Biochemist: A tyrosine on a target strand, ringed by the antibody's heavy-chain loops, marks this site. The target is a DUF2442 domain-containing protein from the Bacteroidota/Chlorobiota group: MVSITNYYLKGDKKIHFYFSDGTDKTIDFDSFIGDDDLSQPLSDHAYFQKVALYENGRGIYWPNDYDFCPDFLHQYEADEKIMVKDHN

The starting antibody Fv is: VH: QVQLVQSGAEVKKPGSSVKVSCKASGGSFDEYMISWVRQAPGQGLEWMGRIFPKDGDTNYAQKFQGRVTITADKSTSTAYMELSSLRSEDTAVYYCARIPPANPEGGGYFDYWGQGTLVTVSS VL: DIQMTQSPSSVSASVGDRVTITCRASQGISKYTAWYQQTPGKAPKLLIYAFSNLASGVPSRFSGSGSGTDFTLTISSLQPEDFATYYCQQFYSDTFTFGPGTKVDIK

This is the structural model for those sequences.
Amino acid sequence: MVSITNYYLKGDKKIHFYFSDGTDKTIDFDSFIGDDDLSQPLSDHAYFQKVALYENGRGIYWPNDYDFCPDFLHQYEADEKIMVKDHN
Amino acid sequence: QVQLVQSGAEVKKPGSSVKVSCKASGGSFDEYMISWVRQAPGQGLEWMGRIFPKDGDTNYAQKFQGRVTITADKSTSTAYMELSSLRSEDTAVYYCARIPPANPEGGGYFDYWGQGTLVTVSS
Amino acid sequence: DIQMTQSPSSVSASVGDRVTITCRASQGISKYTAWYQQTPGKAPKLLIYAFSNLASGVPSRFSGSGSGTDFTLTISSLQPEDFATYYCQQFYSDTFTFGPGTKVDIK
Repeated sequence: MVSITNYYLKGDKKIHFYFSDGTDKTIDFDSFIGDDDLSQPLSDHAYFQKVALYENGRGIYWPNDYDFCPDFLHQYEADEKIMVKDHN
Repeated sequence: QVQLVQSGAEVKKPGSSVKVSCKASGGSFDEYMISWVRQAPGQGLEWMGRIFPKDGDTNYAQKFQGRVTITADKSTSTAYMELSSLRSEDTAVYYCARIPPANPEGGGYFDYWGQGTLVTVSS
Repeated sequence: DIQMTQSPSSVSASVGDRVTITCRASQGISKYTAWYQQTPGKAPKLLIYAFSNLASGVPSRFSGSGSGTDFTLTISSLQPEDFATYYCQQFYSDTFTFGPGTKVDIK
């Protein structure tokens, strides 16, 4: 289990995270924005920039309670490689 | 102790370019963003752009897009700002400044500044 | 890009006076608002981050307040070293914008 120690807002819906295990990564949140009531407000940059960190780095959240846990962000990889096991 | 030490003053002719260096010490260079901010004589502060040295990501103020290039050399913990096609109105003191990561209380501020580099563009 | 204003543009004051400087942003988020002090011939120095938090080593006579897009820097009892120019700053959409500055001069 990891926590988030710090982050940067890098524009274009990107956030760079530092984790308690000393790793770091940039995540593009554009892929999480859909038409649902929780994620749609993130399409507005002023709203997106209202992201906050829970106490003890136990996740991030937006004012409407849309949130992400540290373990999900730590394990997340955009466009995860699909191991193609030979479709011949 | 965080320090940002900049290269010395320069005198340039219109149409030329200038490259100012900013050497950082007292922290992990690639954990912080570096910004460049200028101040013309008797005028206010004007943000030019920033770089994230870890991946080389940059963002420039619209006014300087196309004329400014910000780079970083992680092996020397040094950021650079190059401004091309100089004009007399580019006469200013140029500062580098450090942007720490955001924390629960906030972010998007400059916690340490270099001493400034005077660039004079004389016609 | 956002627009920033500061009021007043300058003020003449005496040691011991209370000085209030206001800043307004066309857009902004309070936790991304900062204040800087600049004495002549020197680099700016961070005073306040996240609209109200004192930076390390800043005297308690400095305070910040505000909400939304309106922010205030207050010096409760002006000291000789406080004669300087003060700038507010907003971070928005990966862009940094400074206010035009407020010069605090000795009366």

Structural biologist: Every structure and outcome here reflects a prediction model's view of the interface, not a laboratory measurement. That tyrosine is Tyr8. Target residues carry no prefix, while H: and L: mark the antibody's heavy and light chains, each numbered sequentially.

Biochemist: Should H:E31I with L:D94G go into affinity maturation?

Structural biologist: Yes, the pair is predicted to boost binding and becomes our baseline. In CDR-H1, H:Ile31 keeps the glutamate's backbone hydrogen bond to Tyr8 but loses that to Tyr18. In CDR-L3, L:Gly94 only grazes Lys10 and Gly11, where the aspartate rests. These thinner contacts don't explain the gain, and neither mutation can take sole credit.

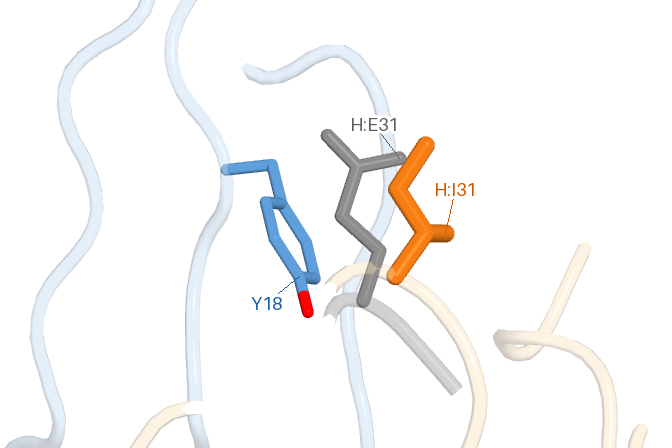
H:E31I beside Tyr18, with the old side chain gray, the new one orange and target residues blue. Here and below, any dashes link polar atoms that lie close in one sampled model; the text goes by what most predictions agree on, which may be fewer bonds.

Biochemist: Can L:S93G be regarded as beneficial?

Structural biologist: No, it is predicted to be highly detrimental. This CDR-L3 position keeps its backbone hydrogen bond to Gln49, but glycine loses the serine's packing against His45 and may also loosen the loop.

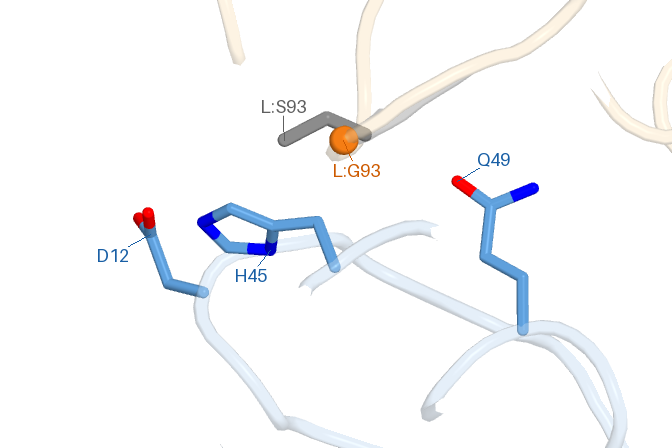
L:S93G near Asp12, His45 and Gln49.

Biochemist: Is binding lower or higher after H:D57Y with H:I99L?

Structural biologist: Much lower, as modelled. In CDR-H2, H:Tyr57 still lies against Lys10 but cannot make the aspartate's salt bridge. In CDR-H3, H:Leu99 loses the isoleucine's backbone hydrogen bond to Tyr8. H:Arg50 also lets go of the Lys10 backbone. Either mutation could be responsible.

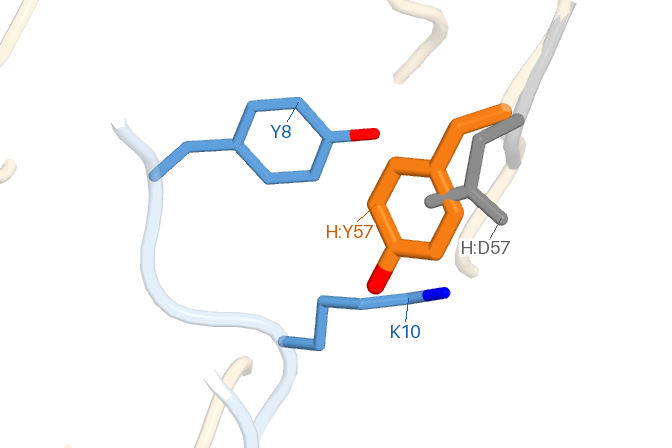
H:D57Y near Tyr8 and Lys10, with the old binder laid onto the new pose.

Biochemist: I'm worried H:R50Y might wreck binding. Should I be?

Structural biologist: Binding is predicted to worsen, yes. Tyrosine at this CDR-H2 position hydrogen-bonds to the Lys10 backbone just as arginine does, so the local contacts don't explain it. Farther off, L:Tyr32 stops resting against Gln49.

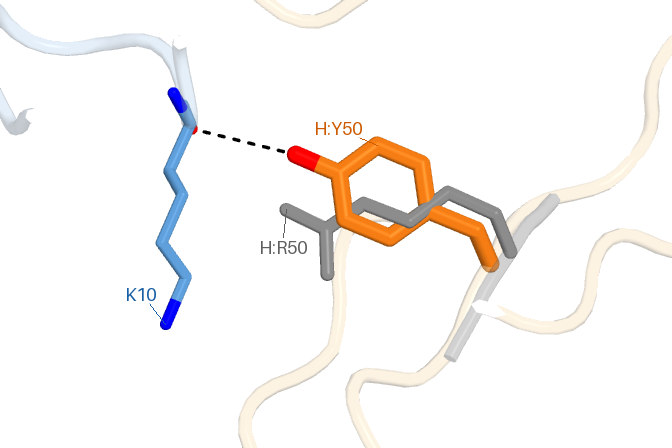
H:R50Y beside Lys10.

Biochemist: Should H:P100I with L:S93G go forward?

Structural biologist: No, the pair is expected to undermine binding. In CDR-H3, H:Ile100 only brushes Tyr8, like the proline. L:Gly93 again gives up His45, while H:Ile31 loses its backbone bond to Tyr8 and L:Phe91 its packing against Gln49.

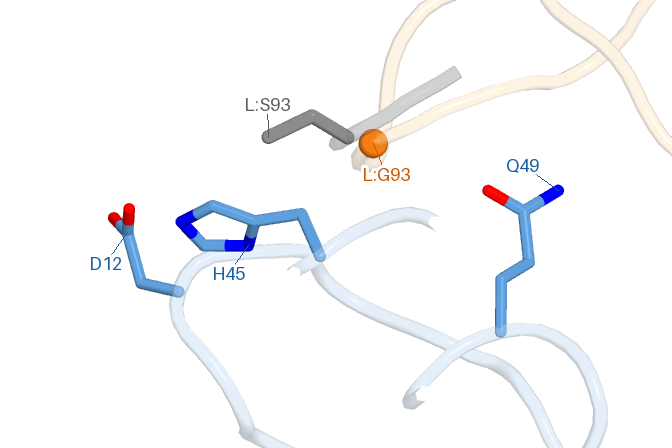
L:S93G in the paired design, with Asp12, His45 and Gln49.

Biochemist: Does H:P101K with L:Y92N benefit target engagement?

Structural biologist: No, the prediction is strongly unfavorable. In the baseline, H:Pro101 of CDR-H3 sits against Asn6 and Tyr8, and L:Tyr92 of CDR-L3 against the helical His45 and Ala46. Replacing both rings with polar side chains plausibly costs that fit, but the mutant cannot be placed reliably, so its contacts are unknown.

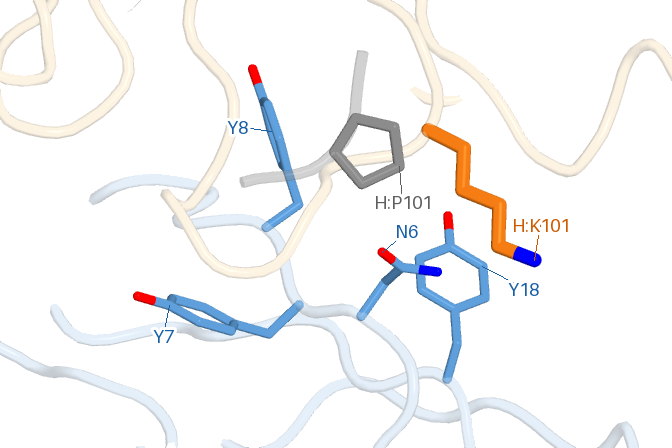
H:P101K with Asn6, Tyr7, Tyr8 and Tyr18.

Biochemist: Is binding lower or higher with H:D55N and L:G94L?

Structural biologist: Far lower, by prediction. Neutral asparagine cannot replace the salt bridge from H:Asp55 in CDR-H2 to Lys10, and leucine adds bulk where L:Gly94 skims Lys10 and Gly11. Lost charge and crowding are only guesses, since no dependable binding arrangement emerges.

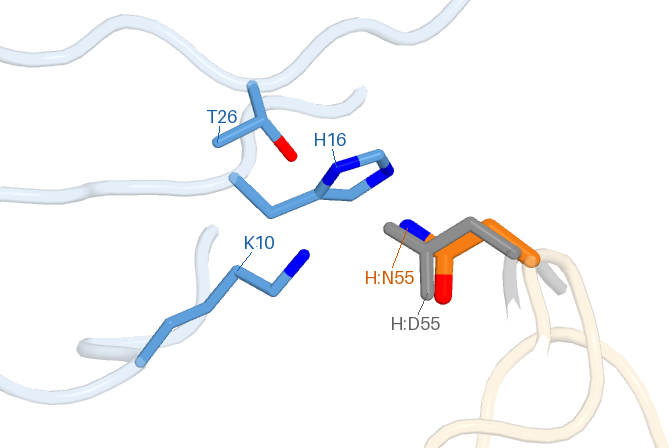
H:D55N near Lys10, His16 and Thr26, with the variant laid onto the earlier design's pose.

Biochemist: Should I worry about H:M33A with L:S93G?

Structural biologist: Yes, predicted binding worsens. In CDR-H1, H:Ala33 still touches Tyr8 but lacks the methionine's backbone hydrogen bond to it. L:Gly93 loses His45 once more, and the salt bridge from H:Asp57 to Lys10 disappears.

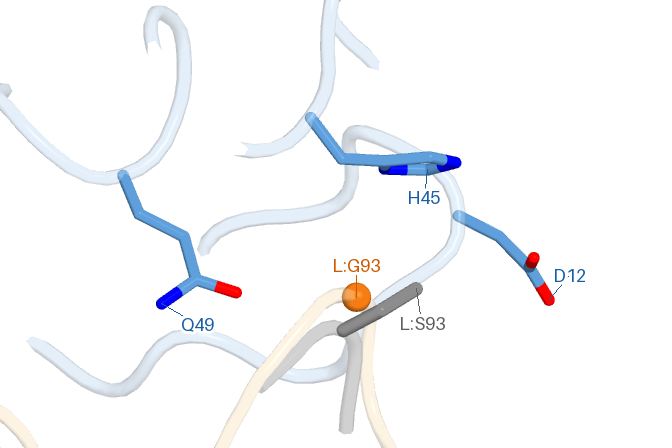
L:S93G in this design, beside Asp12, His45 and Gln49.

Biochemist: Does L:S93D belong in the maturation round?

Structural biologist: Yes, it is predicted to boost binding, and it joins the baseline. Aspartate keeps the serine's packing against His45 and backbone bond to Gln49, adding hydrogen bonds to His45 and the Asp12 backbone. A short carboxylate seems to reach partners that serine misses and glycine cannot engage. Elsewhere, H:Asn103 and L:Tyr32 gain bonds to the backbones of Thr5 and Gln49, respectively.

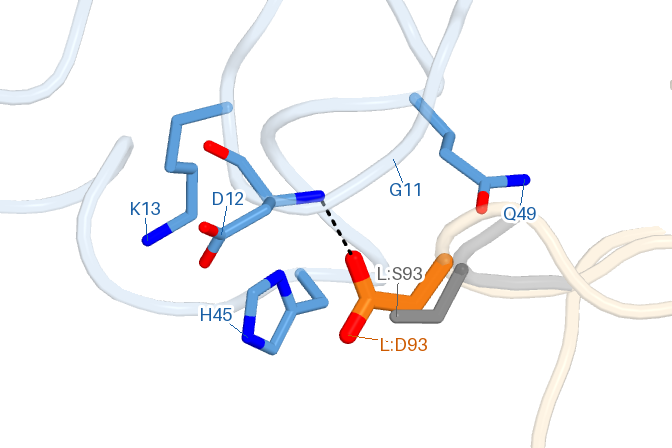
L:S93D among Gly11, Asp12, Lys13, His45 and Gln49.

Biochemist: Can H:E105Y with L:G94D be called beneficial?

Structural biologist: No, it is computed to be very detrimental. In the baseline, H:Glu105 of CDR-H3 has no lasting target contact, and L:Gly94 only grazes Lys10, Gly11 and Gln49. The mutant's placement is too uncertain for contacts to supply a reason.

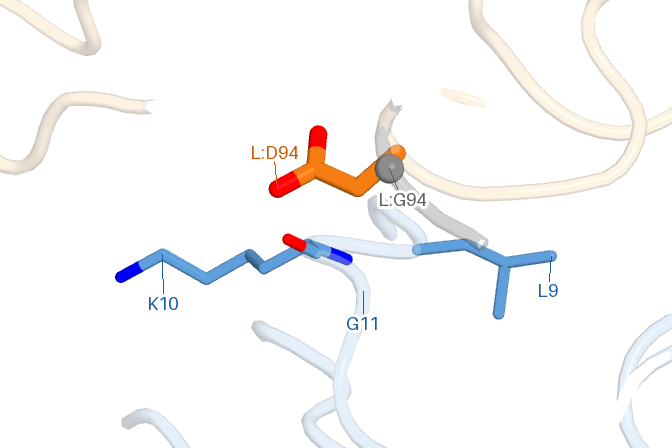
L:G94D near Leu9, Lys10 and Gly11, with the variant laid onto the earlier design's pose.

Biochemist: Which way does binding move after L:I29H with L:Y32D?

Structural biologist: Higher, in the prediction, so both CDR-L1 mutations enter the baseline. L:His29 gives up the isoleucine's packing against Gln49 and Lys50. L:Tyr32 lies against Leu9 and Gln49 and bonds to the Gln49 backbone, whereas L:Asp32 hydrogen-bonds to that glutamine's side chain, whose amide suits a carboxylate. Neighboring L:Lys31 now reaches the Gln49 backbone and rests against Lys50, which may offset the lost packing.

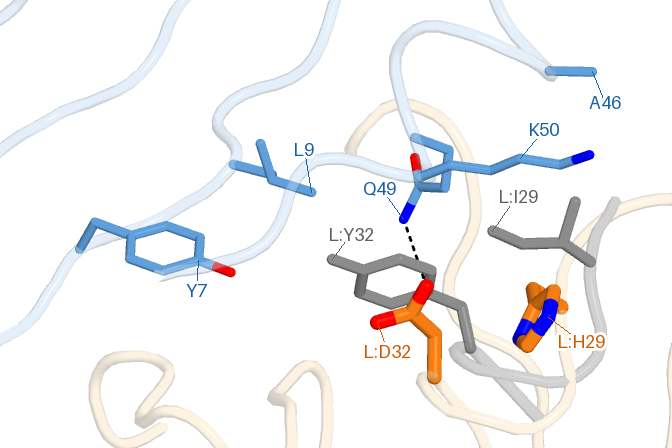
L:Y32D and L:I29H with Tyr7, Leu9, Ala46, Gln49 and Lys50.

Biochemist: Should I fear for binding with H:P100A and L:G94D?

Structural biologist: No, predicted binding is about the same, and the baseline stays. H:Ala100 brushes Tyr8 as proline does, while L:Asp94 settles against Lys10 and Gly11 more fully than glycine. Other changes may cancel out: L:Phe91 regains a backbone bond to Gln49, for instance, while H:Asn59 loses its bond to the Lys10 backbone.

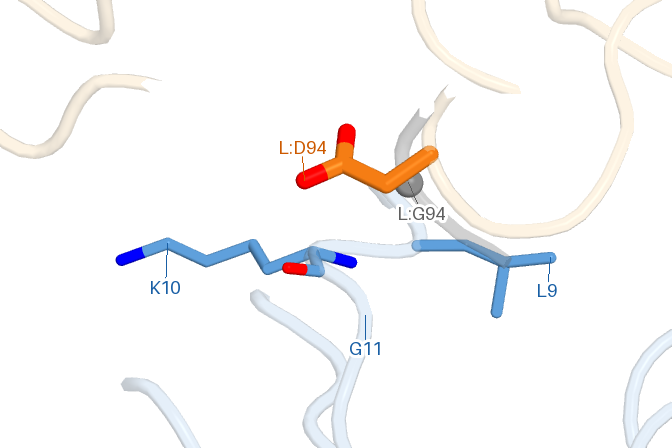
L:G94D beside Leu9, Lys10 and Gly11.

Biochemist: On this baseline, should H:E105Y with L:G94D go forward?

Structural biologist: No, it is predicted to undermine binding severely. H:Tyr105, like the glutamate, finds no stable partner on the target. L:Asp94 leans on Lys10, but H:Arg50 and H:Asn59 release the Lys10 backbone, and L:Asp93 that of Asp12. Since L:G94D is tolerated alongside H:P100A, suspicion falls on H:E105Y or the combination, though neither mutation appears alone.

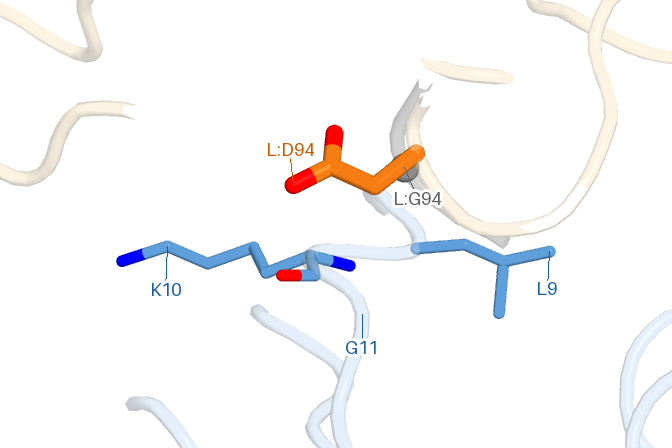
L:G94D in this pairing, with Leu9, Lys10 and Gly11.

Biochemist: Is H:F52Y with H:P101W good for engagement?

Structural biologist: No, it is modelled as highly detrimental, and the antibody shifts on the target. In CDR-H2, H:Phe52 sits against Tyr8 and His16, whereas H:Tyr52 meets Tyr8 and Tyr18 and hydrogen-bonds to Asn6. H:Trp101 loses the proline's hold on Asn6, Tyr8 and Tyr18, and the backbone bonds from H:Ile31 and H:Met33 to Tyr8 vanish. The added bulk probably doesn't fit around that tyrosine.

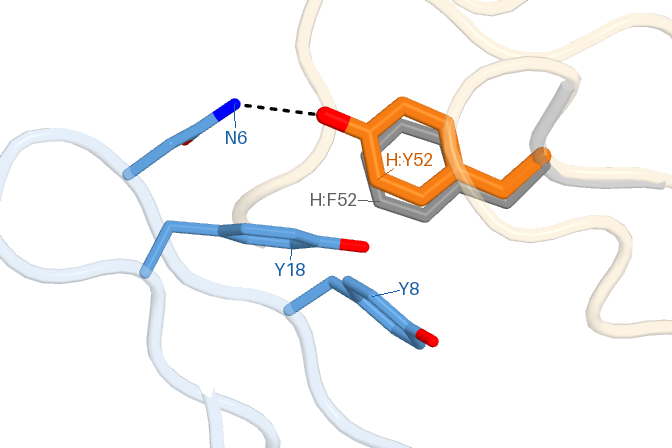
H:F52Y with Asn6, Tyr8 and Tyr18, the old binder laid onto the new pose.

Biochemist: Is binding lower or higher after H:Y32I with H:R50M?

Structural biologist: Lower, as computed. In CDR-H1, H:Ile32 loses the tyrosine's faint touch on Tyr8. H:Met50 lacks arginine's hydrogen-bond donors and trades the Lys10 backbone for packing against Tyr8. Meanwhile, H:Ile31 and H:Met33 lose their backbone bonds to Tyr8, so the new hydrophobic contact looks like poor compensation.

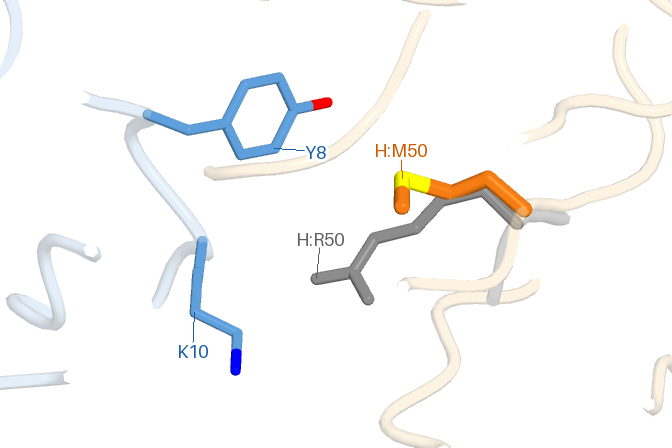
H:R50M near Tyr8 and Lys10.

Biochemist: Should I be worried about the reversion L:D32Y?

Structural biologist: Yes, binding is predicted to worsen. Tyrosine recovers its packing against Leu9 and Gln49 but forfeits the aspartate's hydrogen bond, and L:Lys31 loses Gln49 and Lys50. This isolates a benefit of L:Asp32, at least when L:His29 is present.

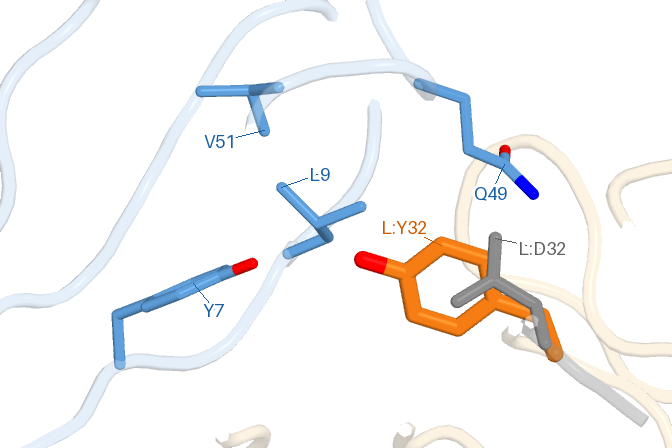
L:D32Y with Tyr7, Leu9, Gln49 and Val51.

Biochemist: Which design comes out best overall?

Structural biologist: The one carrying H:E31I, L:I29H, L:Y32D, L:S93D and L:D94G. It is predicted to bind far better than the start, with a confidently modelled interface. Its sequence is: VH: QVQLVQSGAEVKKPGSSVKVSCKASGGSFDIYMISWVRQAPGQGLEWMGRIFPKDGDTNYAQKFQGRVTITADKSTSTAYMELSSLRSEDTAVYYCARIPPANPEGGGYFDYWGQGTLVTVSS VL: DIQMTQSPSSVSASVGDRVTITCRASQGHSKDTAWYQQTPGKAPKLLIYAFSNLASGVPSRFSGSGSGTDFTLTISSLQPEDFATYYCQQFYDGTFTFGPGTKVDIK

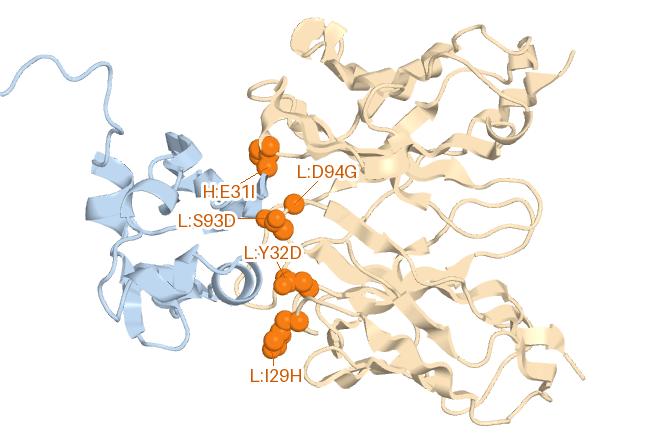
The whole final complex, with the target pale blue, the binder pale orange and side chains that differ from the start as orange spheres.

Biochemist: So what does this target want from a binder?

Structural biologist: The predictions favor a close fit around Tyr8: hydrophobic H:Met33, H:Phe52 and compact H:Pro101, with backbone hydrogen bonds from H:Ile31, H:Met33 and H:Ile99. At Lys10, they favor acidic H:Asp55 and H:Asp57 for the charge, and the donors H:Arg50 and H:Asn59 for the backbone. Much of that evidence comes from paired mutations.

The clearest gains come from short, acidic hydrogen-bonding side chains on the light chain, L:Asp93 facing His45 and Asp12, and L:Asp32 facing Gln49, while aromatic L:Tyr92 covers the helix. The predictions argue against glycine in place of L:Asp93 and tyrosine in place of L:Asp32 or H:Arg50. Less directly, they discourage neutralizing the acids around Lys10, enlarging the rings around Tyr8, or combining H:E105Y with L:G94D.